User: What is the target, and where does the binder sit on it? The binder is an antibody Fv, and these are the sequences.

Target: MTLEELILESLKKVKDPEIPLDIVNLGLVYGVQVKDGIAYVDMTLTVQGCPAKSYFAHYIREFVLSQIPQLKDVVVNFVFEPPWDKDKISEEGKTILRSMGWNI

Starting design: VH: EVQLVQSGAEVKKPGSSVKVSCKASGYTFLDSYISWVRQAPGQGLEWMGEILTRYGTAYYAQKFQGRVTITADESTSTAYMELSSLRSEDTAVYYCARAFEDSPFALGYWGQGTLVTVSS VL: NFMLTQPHSVSESPGKTVTISCTRSSGNIFRSYVQWYQQRPGSAPTTVIYRNDERPSGVPDRFSGSIDSSSNSASLTISGLKTEDEADYYCQSLDVQLIELVFGGGTKLTVL

Structure prediction before any mutation:
């Protein structure tokens, strides 16, 4: 498993504060790269300019660093191209939400 | 300027509940992280939980899970903390605190505190 | 789960420099941001340092924060010590596993 794959698996434990689903299954994580021991996480939000931005930047940094000792740091980059929509939710994510009664 | 004004002191009996209010002014309420922190007499600070006001999502310390409820009312710009099944050990000053805008886990602005006394 | 350990008390003379330590019991201190709060007797806390070393507006530059990975600790340093600095000081960081704010036990600073 690559470091990028380990980071992505760790991010599956990070839940959205509004939608009861992790940010990976929700389709918010657009990319993960590791350069010189620093992880770069490209992610989006369901709406631009929302206060969850600060939450994700701080929480993801500390959570991923706690899970992967090899990393020196984690940098979260917010990207809005392409914009998020509900079609970015994974099939696993849709199954989870349906089991909770969501019509998706 | 950011201000957090809390409700007045309360005296409660064991087994009852208390609900402390925290009225915010001087900033946009909906984009706030409001924490509740208590301090028993002569003791240190103890975090109880926080709420993300835009989403109404609350996080609770394990110690208080099941006894504490944190809520927010946008129309009055007021956060609330309700602690149930009170015991004498819950006697403390209860503070609300707003996080810095870009630092959700760093408390930037503190209310004046509300003394809650639990006695028979 | 971790604890933040602070000395119970420290003292120093006006004009001198004091350092208050905050040692993390498990996990790496510099992977979590550390905040410092000042609480004068009878008053609510105020924030003197956040994000390891940043000062909120209005906090004098004689307050500084630092992290030392070798001792797994954070430090609050107060230079040019004044009698009004006499207070309790608390460090705080996030327990990312529990999503809980963890406070140190507090340090009483006496200015003699």
């Amino acid at each position: 498993m690559t470091l990028e794959e380990l980071i992505l698996e760790s991010l599956k434990k990070v839940k959205d504060p509004e939608i009861p689903l992790d940010i990976v299954n929700l389709g918010l994580v657009y990319g993960v790269q590791v350069k010189d021991g620093i992880a770069y996480v490209d992610m989006t939000l369901t709406v631009q300019g929302c206060p969850a931005k600060s939450y994700f930047a701080h929480y993801i940094r500390e959570f991923v660093l706690s899970q992967i000792p090899q990393l020196k740091d984690v940098v979260v980059n917010f990207v809005f191209e392409p914009p998020w929509d509900k079609d970015k939710i994974s099939e696993e994510g849709k199954t989870i939400l349906r089991s909770m009664g969501w019509n998706i | 300027e950011v201000q957090l004004v809390q409700s007045g002191a309360e005296v409660k009996k064991p087994g009852s509940s208390v609900k402390v209010s925290c009225k915010a002014s001087g900033y946009t309420f909906l984009d706030s992280y409001i924490s509740w922190v208590r301090q028993a007499p002569g003791q240190g600070l103890e975090w109880m939980g926080e709420i993300l006001t835009r989403y109404g999502t609350a996080y609770y310390a394990q110690k208080f899970q099941g006894r504490v409820t944190i809520t927010a009312d946008e129309s009055t710009s007021t956060a609330y903390m309700e602690l149930s099944s009170l015991r004498s050990e819950d006697t403390a000053v209860y503070y609300c605190a707003r996080a810095f805008e870009d630092s959700p886990f760093a408390l930037g602005y503190w209310g004046q505190g509300t003394l809650v006394t639990v006695s028979s | 789960n971790f604890m933040l350990t602070q000395p119970h008390s420290v003292s120093e003379s006006p004009g001198k420099t004091v350092t208050i330590s905050c040692t993390r019991s498990s996990g790496n201190i510099f992977r979590s941001y550390v905040q410092w709060y000042q609480q004068r007797p009878g008053s609510a806390p105020t924030t003197v340092i956040y994000r390891n070393d940043e000062r909120p507006s209005g906090v004098p530059d004689r307050f500084s924060g630092s992290i030392d990975s070798s001792s797994n600790s954070a430090s609050l340093t107060i230079s040019g010590l004044k009698t009004e600095d006499e207070a309790d000081y608390y460090c705080q960081s996030l327990d990312v596993q529990l999503i809980e704010l963890v406070f140190g036990g507090g340090t009483k600073l006496t200015v003699l």

Model: The target is a bacterial protein containing a MIP18 family-like domain. The site spans a helical stretch from Ser54 to Gln67 and the loops around Pro17, Pro51 and Pro69. Every structure and outcome here is a computational prediction, and none comes from an assay. Numbering is sequential along each chain and follows no antibody scheme.

User: VL Arg51, in CDR-L2, only grazes target His58. Does Arg51→Glu strengthen binding?

Model: Yes, predicted binding is much stronger. The glutamate forms a hydrogen bond with target His58, although VL Tyr33 loses its backbone hydrogen bond to target Glu62. A carboxylate probably suits the histidine better than a long, positive side chain does. This mutant becomes the best design so far, and each change is made on whichever design holds that place.

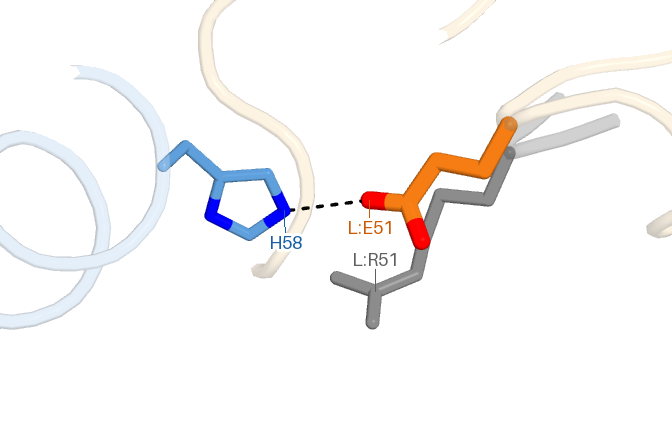
VL Arg51→Glu beside target His58, with the old side chain in gray, the new one in orange and the target in blue. Only one of the repeated predictions is pictured each time, with dashes for its possible hydrogen bonds; only those that persist from model to model count as bonds in the text.

User: VL Arg31, in CDR-L1, hydrogen-bonds to the backbone of target Leu65, Pro69 and Leu71, and rests against Leu65 and Pro69. Is Arg31→Leu a gain, a loss or neutral for binding?

Model: A large predicted loss, so arginine stays. The mutant cannot be placed reliably on the target, which leaves its contacts unknown. Leucine's side chain has no hydrogen-bond donor, so it likely leaves the target's backbone carbonyls without a partner.

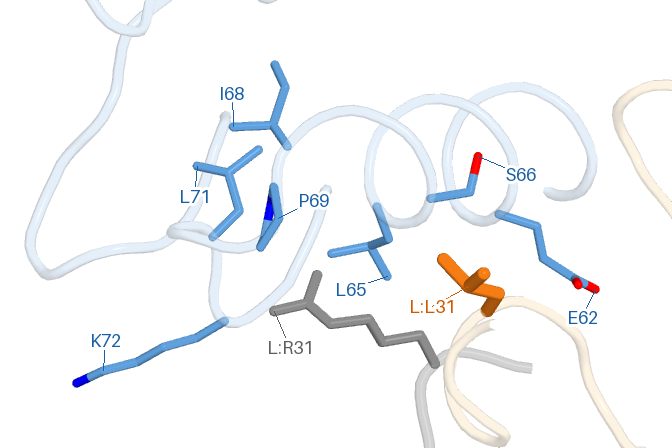
VL Arg31→Leu laid onto the earlier design's pose, near target Leu65, Pro69 and Leu71.

User: VL Leu94, in CDR-L3, brushes target Tyr59 and Glu62. What is the expected affinity change for Leu94→Ile?

Model: A decrease, so leucine is kept. Isoleucine retains only the light contact with target Glu62. VL Tyr33 regains its backbone hydrogen bond to that residue, while VH Asp102 loses one to target Ser54. Branching closer to the backbone may nudge the loop, but the contacts offer no clear explanation.

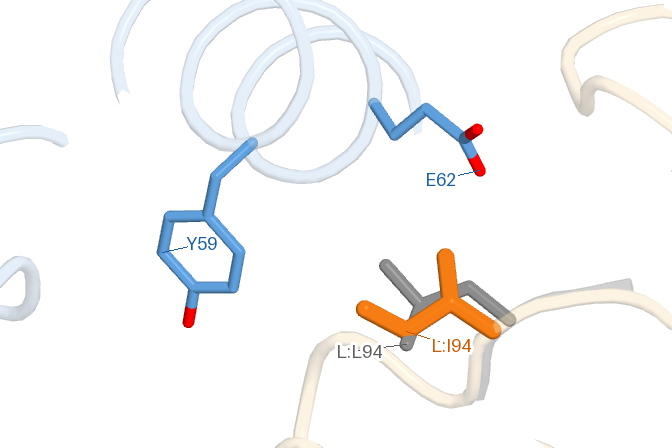
VL Leu94→Ile with target Tyr59 and Glu62.

User: Back at VL Arg31, which bonds to the target backbone at Leu65, Pro69 and Leu71, does Arg31→Ser reduce affinity?

Model: Yes, predicted affinity falls sharply, and the change is dropped. No dependable binding pose emerges. Serine can donate a hydrogen bond, but it is probably too short to reach the carbonyls that arginine does. Polarity alone seems insufficient here.

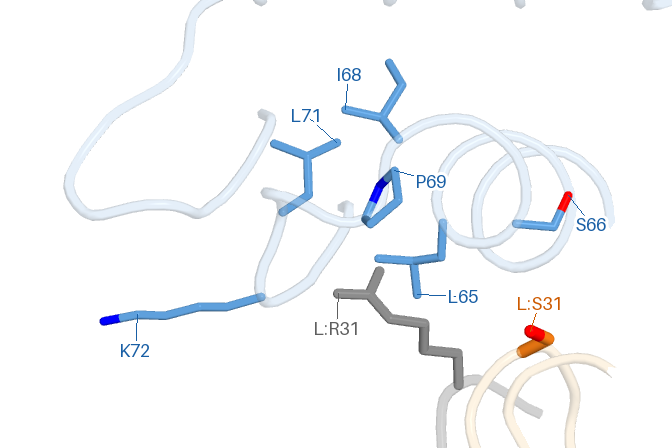
VL Arg31→Ser superimposed on the earlier design's pose, with target Leu65, Pro69 and Leu71.

User: How does VL Arg31→Thr, at that same contact with the target backbone, change affinity?

Model: It is predicted to lower it greatly, so arginine remains. The mutant's placement is again uncertain. Threonine adds a methyl group to serine without extending the hydroxyl's reach, so it presumably falls short for the same reason.

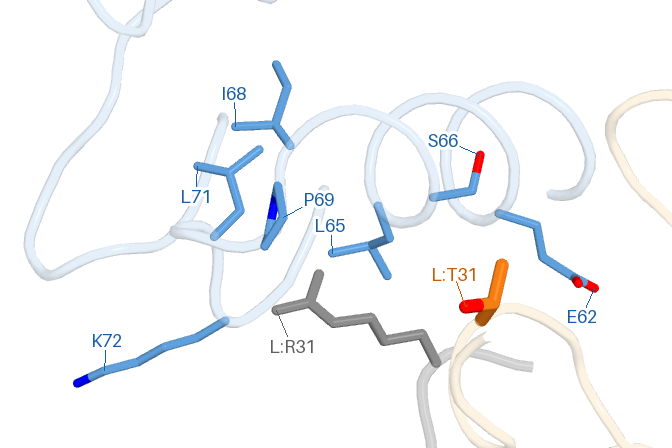
VL Arg31→Thr laid onto the earlier design's pose, near target Glu62, Leu65, Pro69 and Leu71.

User: The neighboring VL Phe30 makes no lasting contact with the target. Does Phe30→Gly strengthen binding?

Model: Yes, modelled binding is stronger. Glycine makes no lasting contact either, but VL Arg31 shifts, gaining a hydrogen bond to the backbone of target Ile68 and giving up its bond and packing with Pro69. Removing the bulky ring, or adding glycine's flexibility, may let CDR-L1 present the arginine more comfortably. The best design so far now carries VL Phe30→Gly + Arg51→Glu.

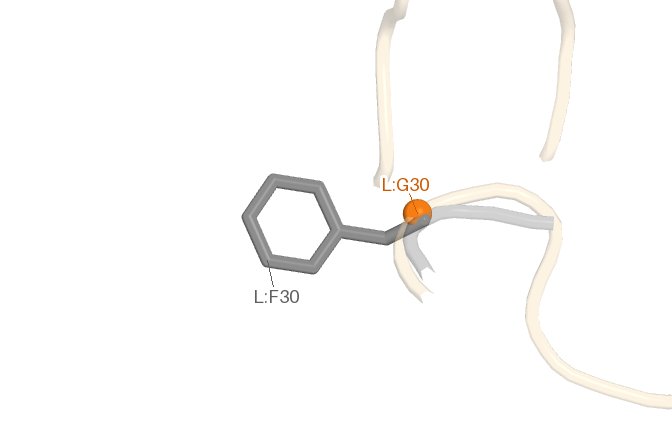
VL Phe30→Gly, with no target residue close enough to be drawn.

User: VL Arg31 now bonds to the backbone of target Leu65, Ile68 and Leu71, and lies against Leu65. Is Arg31→His a gain, a loss or neutral?

Model: A predicted loss, and it is not kept. Histidine packs against target Leu65 and Pro69 and makes a backbone hydrogen bond to target Arg61, but arginine's bonds are gone. The ring seems to fill some of the space without matching the reach and donor capacity of the guanidinium group.

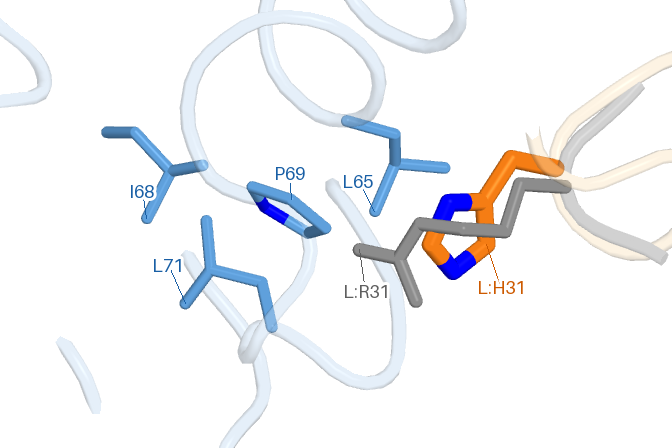
VL Arg31→His with target Leu65, Ile68, Pro69 and Leu71.

User: VH Phe105, in CDR-H3, nestles against target Tyr55, His58 and Tyr59. What is the expected affinity change for Phe105→Tyr?

Model: A decrease, so phenylalanine stays. Tyrosine keeps only the packing with target His58, and VH Asp102 loses its backbone hydrogen bond to target Ser54. The added hydroxyl may be hard to accommodate in this aromatic cluster, pushing the ring away from the target's tyrosines.

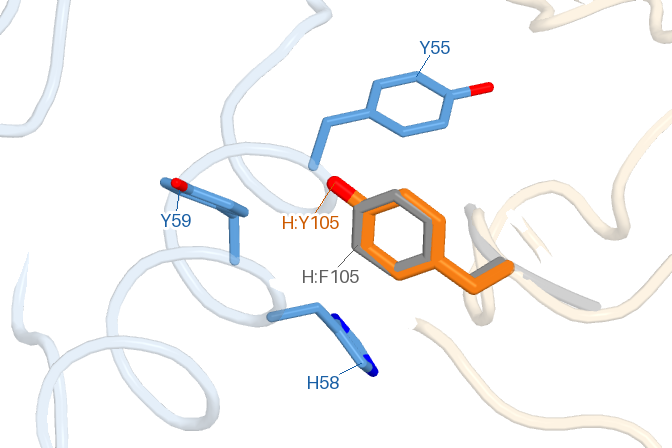
VH Phe105→Tyr with target Tyr55, His58 and Tyr59.

User: VL Val96, in CDR-L3, sits against target Tyr59, Glu62 and Phe63, and its backbone hydrogen-bonds to Tyr59. Does Val96→Leu reduce affinity?

Model: Yes, computed affinity drops steeply, and valine is retained. There is no trustworthy pose from which to read new contacts. Leucine is also hydrophobic but extends farther, which suggests a snug spot where extra length could disturb both the packing and the backbone bond.

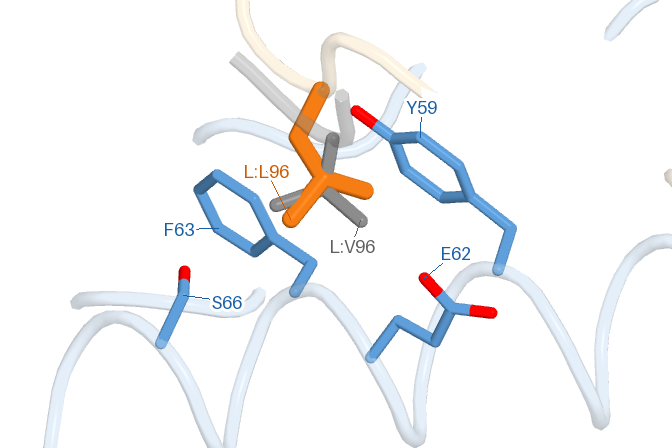
VL Val96→Leu with target Tyr59, Glu62, Phe63 and Ser66.

User: Returning to VH Phe105 and its contacts with target Tyr55, His58 and Tyr59, how does Phe105→Leu change affinity?

Model: It is predicted to lower it greatly, so the change is set aside. Leucine holds on to target His58 alone. Elsewhere, VH Tyr33 loses its bond to the backbone of target Pro51, VH Leu52 leaves target Tyr55, and VH Tyr55 leaves target Pro17. VL Arg31 regains packing with target Pro69 and VL Tyr33 its bond to target Glu62, evidently without compensating. Taken with the tyrosine mutant, this suggests that a flat, nonpolar ring fits here and helps seat the rest of VH.

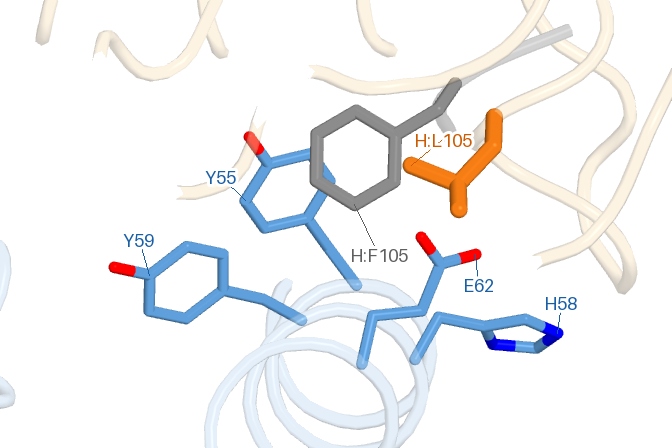
VH Phe105→Leu with target Tyr55, His58, Tyr59 and Glu62.

User: With VL Arg31 bonded to the backbone of target Leu65, Ile68 and Leu71, does Arg31→Asp strengthen binding?

Model: No, predicted binding gets far weaker, and arginine stays. The mutant finds no convincing position on the target. Aspartate is short and negative, so it would be a poor partner for carbonyl oxygens, which need donors.

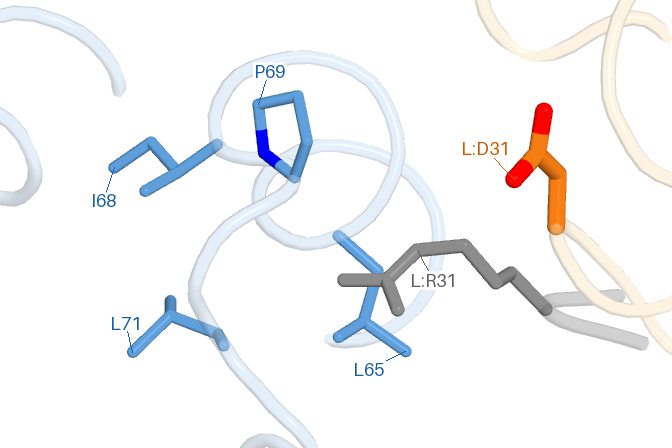
VL Arg31→Asp superimposed on the earlier design's pose, with target Leu65, Ile68, Pro69 and Leu71.

User: At VL Val96, against target Tyr59, Glu62 and Phe63, is Val96→His a gain, a loss or neutral?

Model: A large predicted loss, so valine remains. The pose is too uncertain to describe. Histidine and leucine differ in polarity but are both larger than valine and lack its branch next to the backbone, so size and shape are the likeliest shared problem.

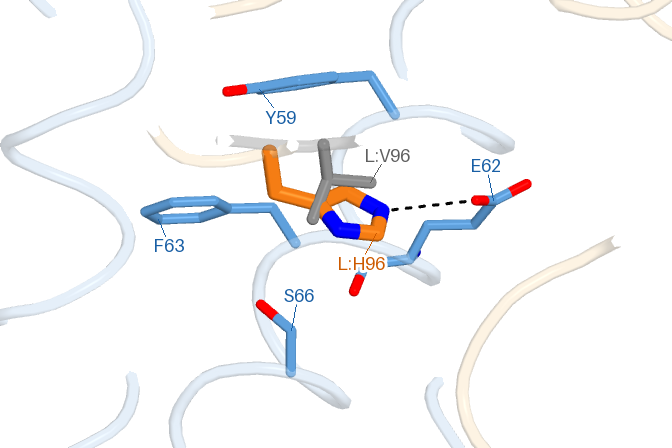
VL Val96→His with target Tyr59, Glu62, Phe63 and Ser66.

User: VH Tyr55, in CDR-H2, lies on target Pro17, Glu18 and Ala52. Does Tyr55→Phe reduce affinity?

Model: No, predicted affinity seems steady, and the best design so far keeps tyrosine. Phenylalanine still covers target Pro17 and Glu18, and touches Cys50 in place of Ala52. VH Leu52 moves from target Tyr55 to Pro17, and VH Tyr33 loses its bond to the backbone of target Pro51. The ring probably does most of the work at this position, with the hydroxyl adding little.

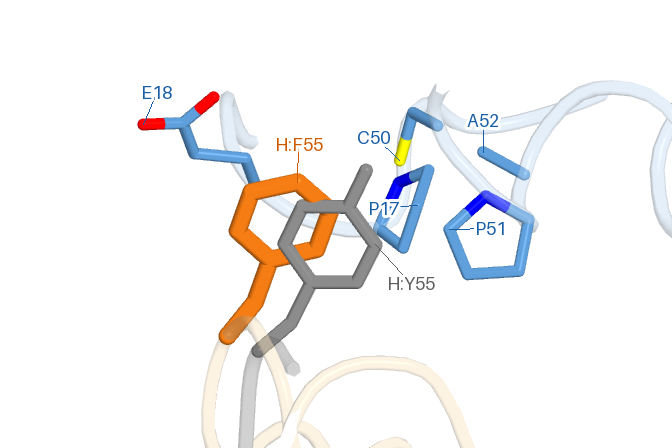
VH Tyr55→Phe with target Pro17, Glu18, Cys50, Pro51 and Ala52.

User: VH Arg54, also in CDR-H2, leans on target Pro51. What is the expected affinity change for Arg54→Phe?

Model: An increase, making this the best design so far. Phenylalanine covers target Cys50 as well as Pro51, and VH Leu52 adds contact with target Pro17. This largely nonpolar loop probably suits an aromatic ring better than a charged group. VH Asp102 loses its backbone bond to target Ser54 here too, so that bond appears dispensable.

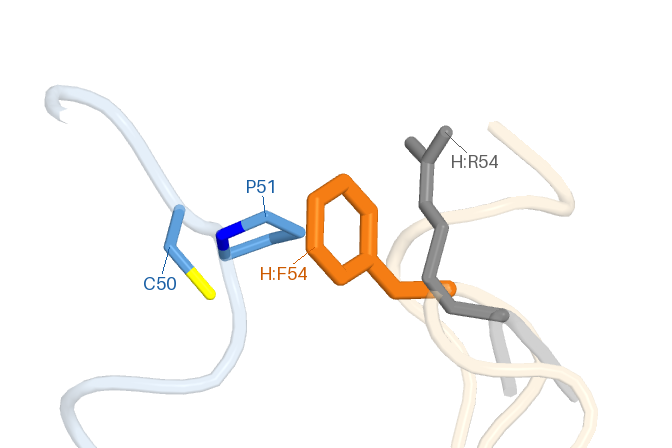
VH Arg54→Phe with target Cys50 and Pro51.

User: VH Leu30, in CDR-H1, just skims target Pro51. How does Leu30→Val change affinity?

Model: It is predicted to leave it about unchanged, so leucine stays. Valine has no persistent target contact, and the glancing one it gives up was probably worth little.

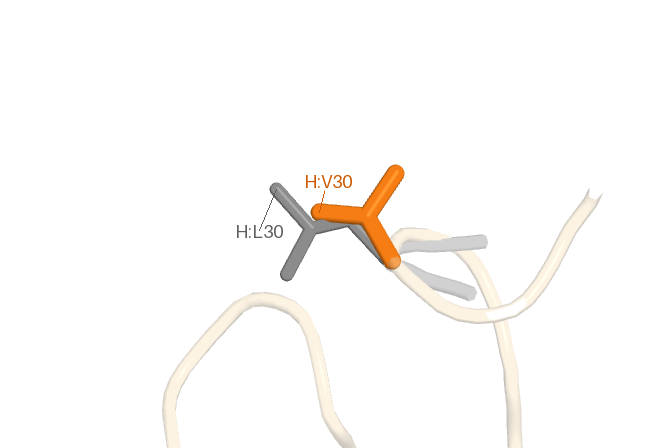
VH Leu30→Val, with no target residue near enough to be drawn.

User: Which design ranks highest overall?

Model: The one with VH Arg54→Phe + VL Phe30→Gly + VL Arg51→Glu. It is predicted to bind far better than the starting design, and its interface is modelled with confidence.

Its sequence: VH: EVQLVQSGAEVKKPGSSVKVSCKASGYTFLDSYISWVRQAPGQGLEWMGEILTFYGTAYYAQKFQGRVTITADESTSTAYMELSSLRSEDTAVYYCARAFEDSPFALGYWGQGTLVTVSS VL: NFMLTQPHSVSESPGKTVTISCTRSSGNIGRSYVQWYQQRPGSAPTTVIYENDERPSGVPDRFSGSIDSSSNSASLTISGLKTEDEADYYCQSLDVQLIELVFGGGTKLTVL

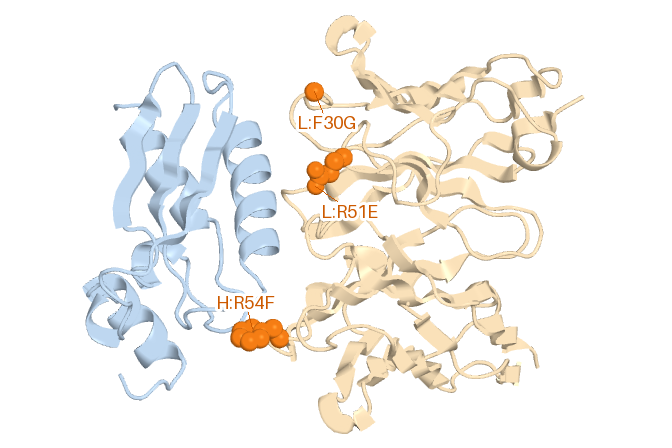
The whole final complex, with the target in pale blue, the binder in pale orange and the side chains that differ from the start as orange spheres.

User: What does this target want from a binder?

Model: The predictions favor close-fitting nonpolar side chains on the helix: phenylalanine at VH 105 against target Tyr55, His58 and Tyr59, and a compact valine at VL 96 against target Tyr59, Glu62 and Phe63. Around these they favor specific polar partners, with glutamate at VL 51 for target His58 and arginine at VL 31 for the target backbone where the helix ends. Glycine is preferred to phenylalanine at VL 30, perhaps because it helps position that arginine.

On the target loops around Pro17 and Pro51, they favor aromatic rings: phenylalanine at VH 54, and either tyrosine or phenylalanine at VH 55. At the edge, VH 30 accepts leucine or valine.

They argue against shorter side chains at VL 31, larger ones at VL 96 and arginine at VL 51. Even conservative swaps can cost predicted affinity, as with tyrosine or leucine at VH 105 and isoleucine at VL 94.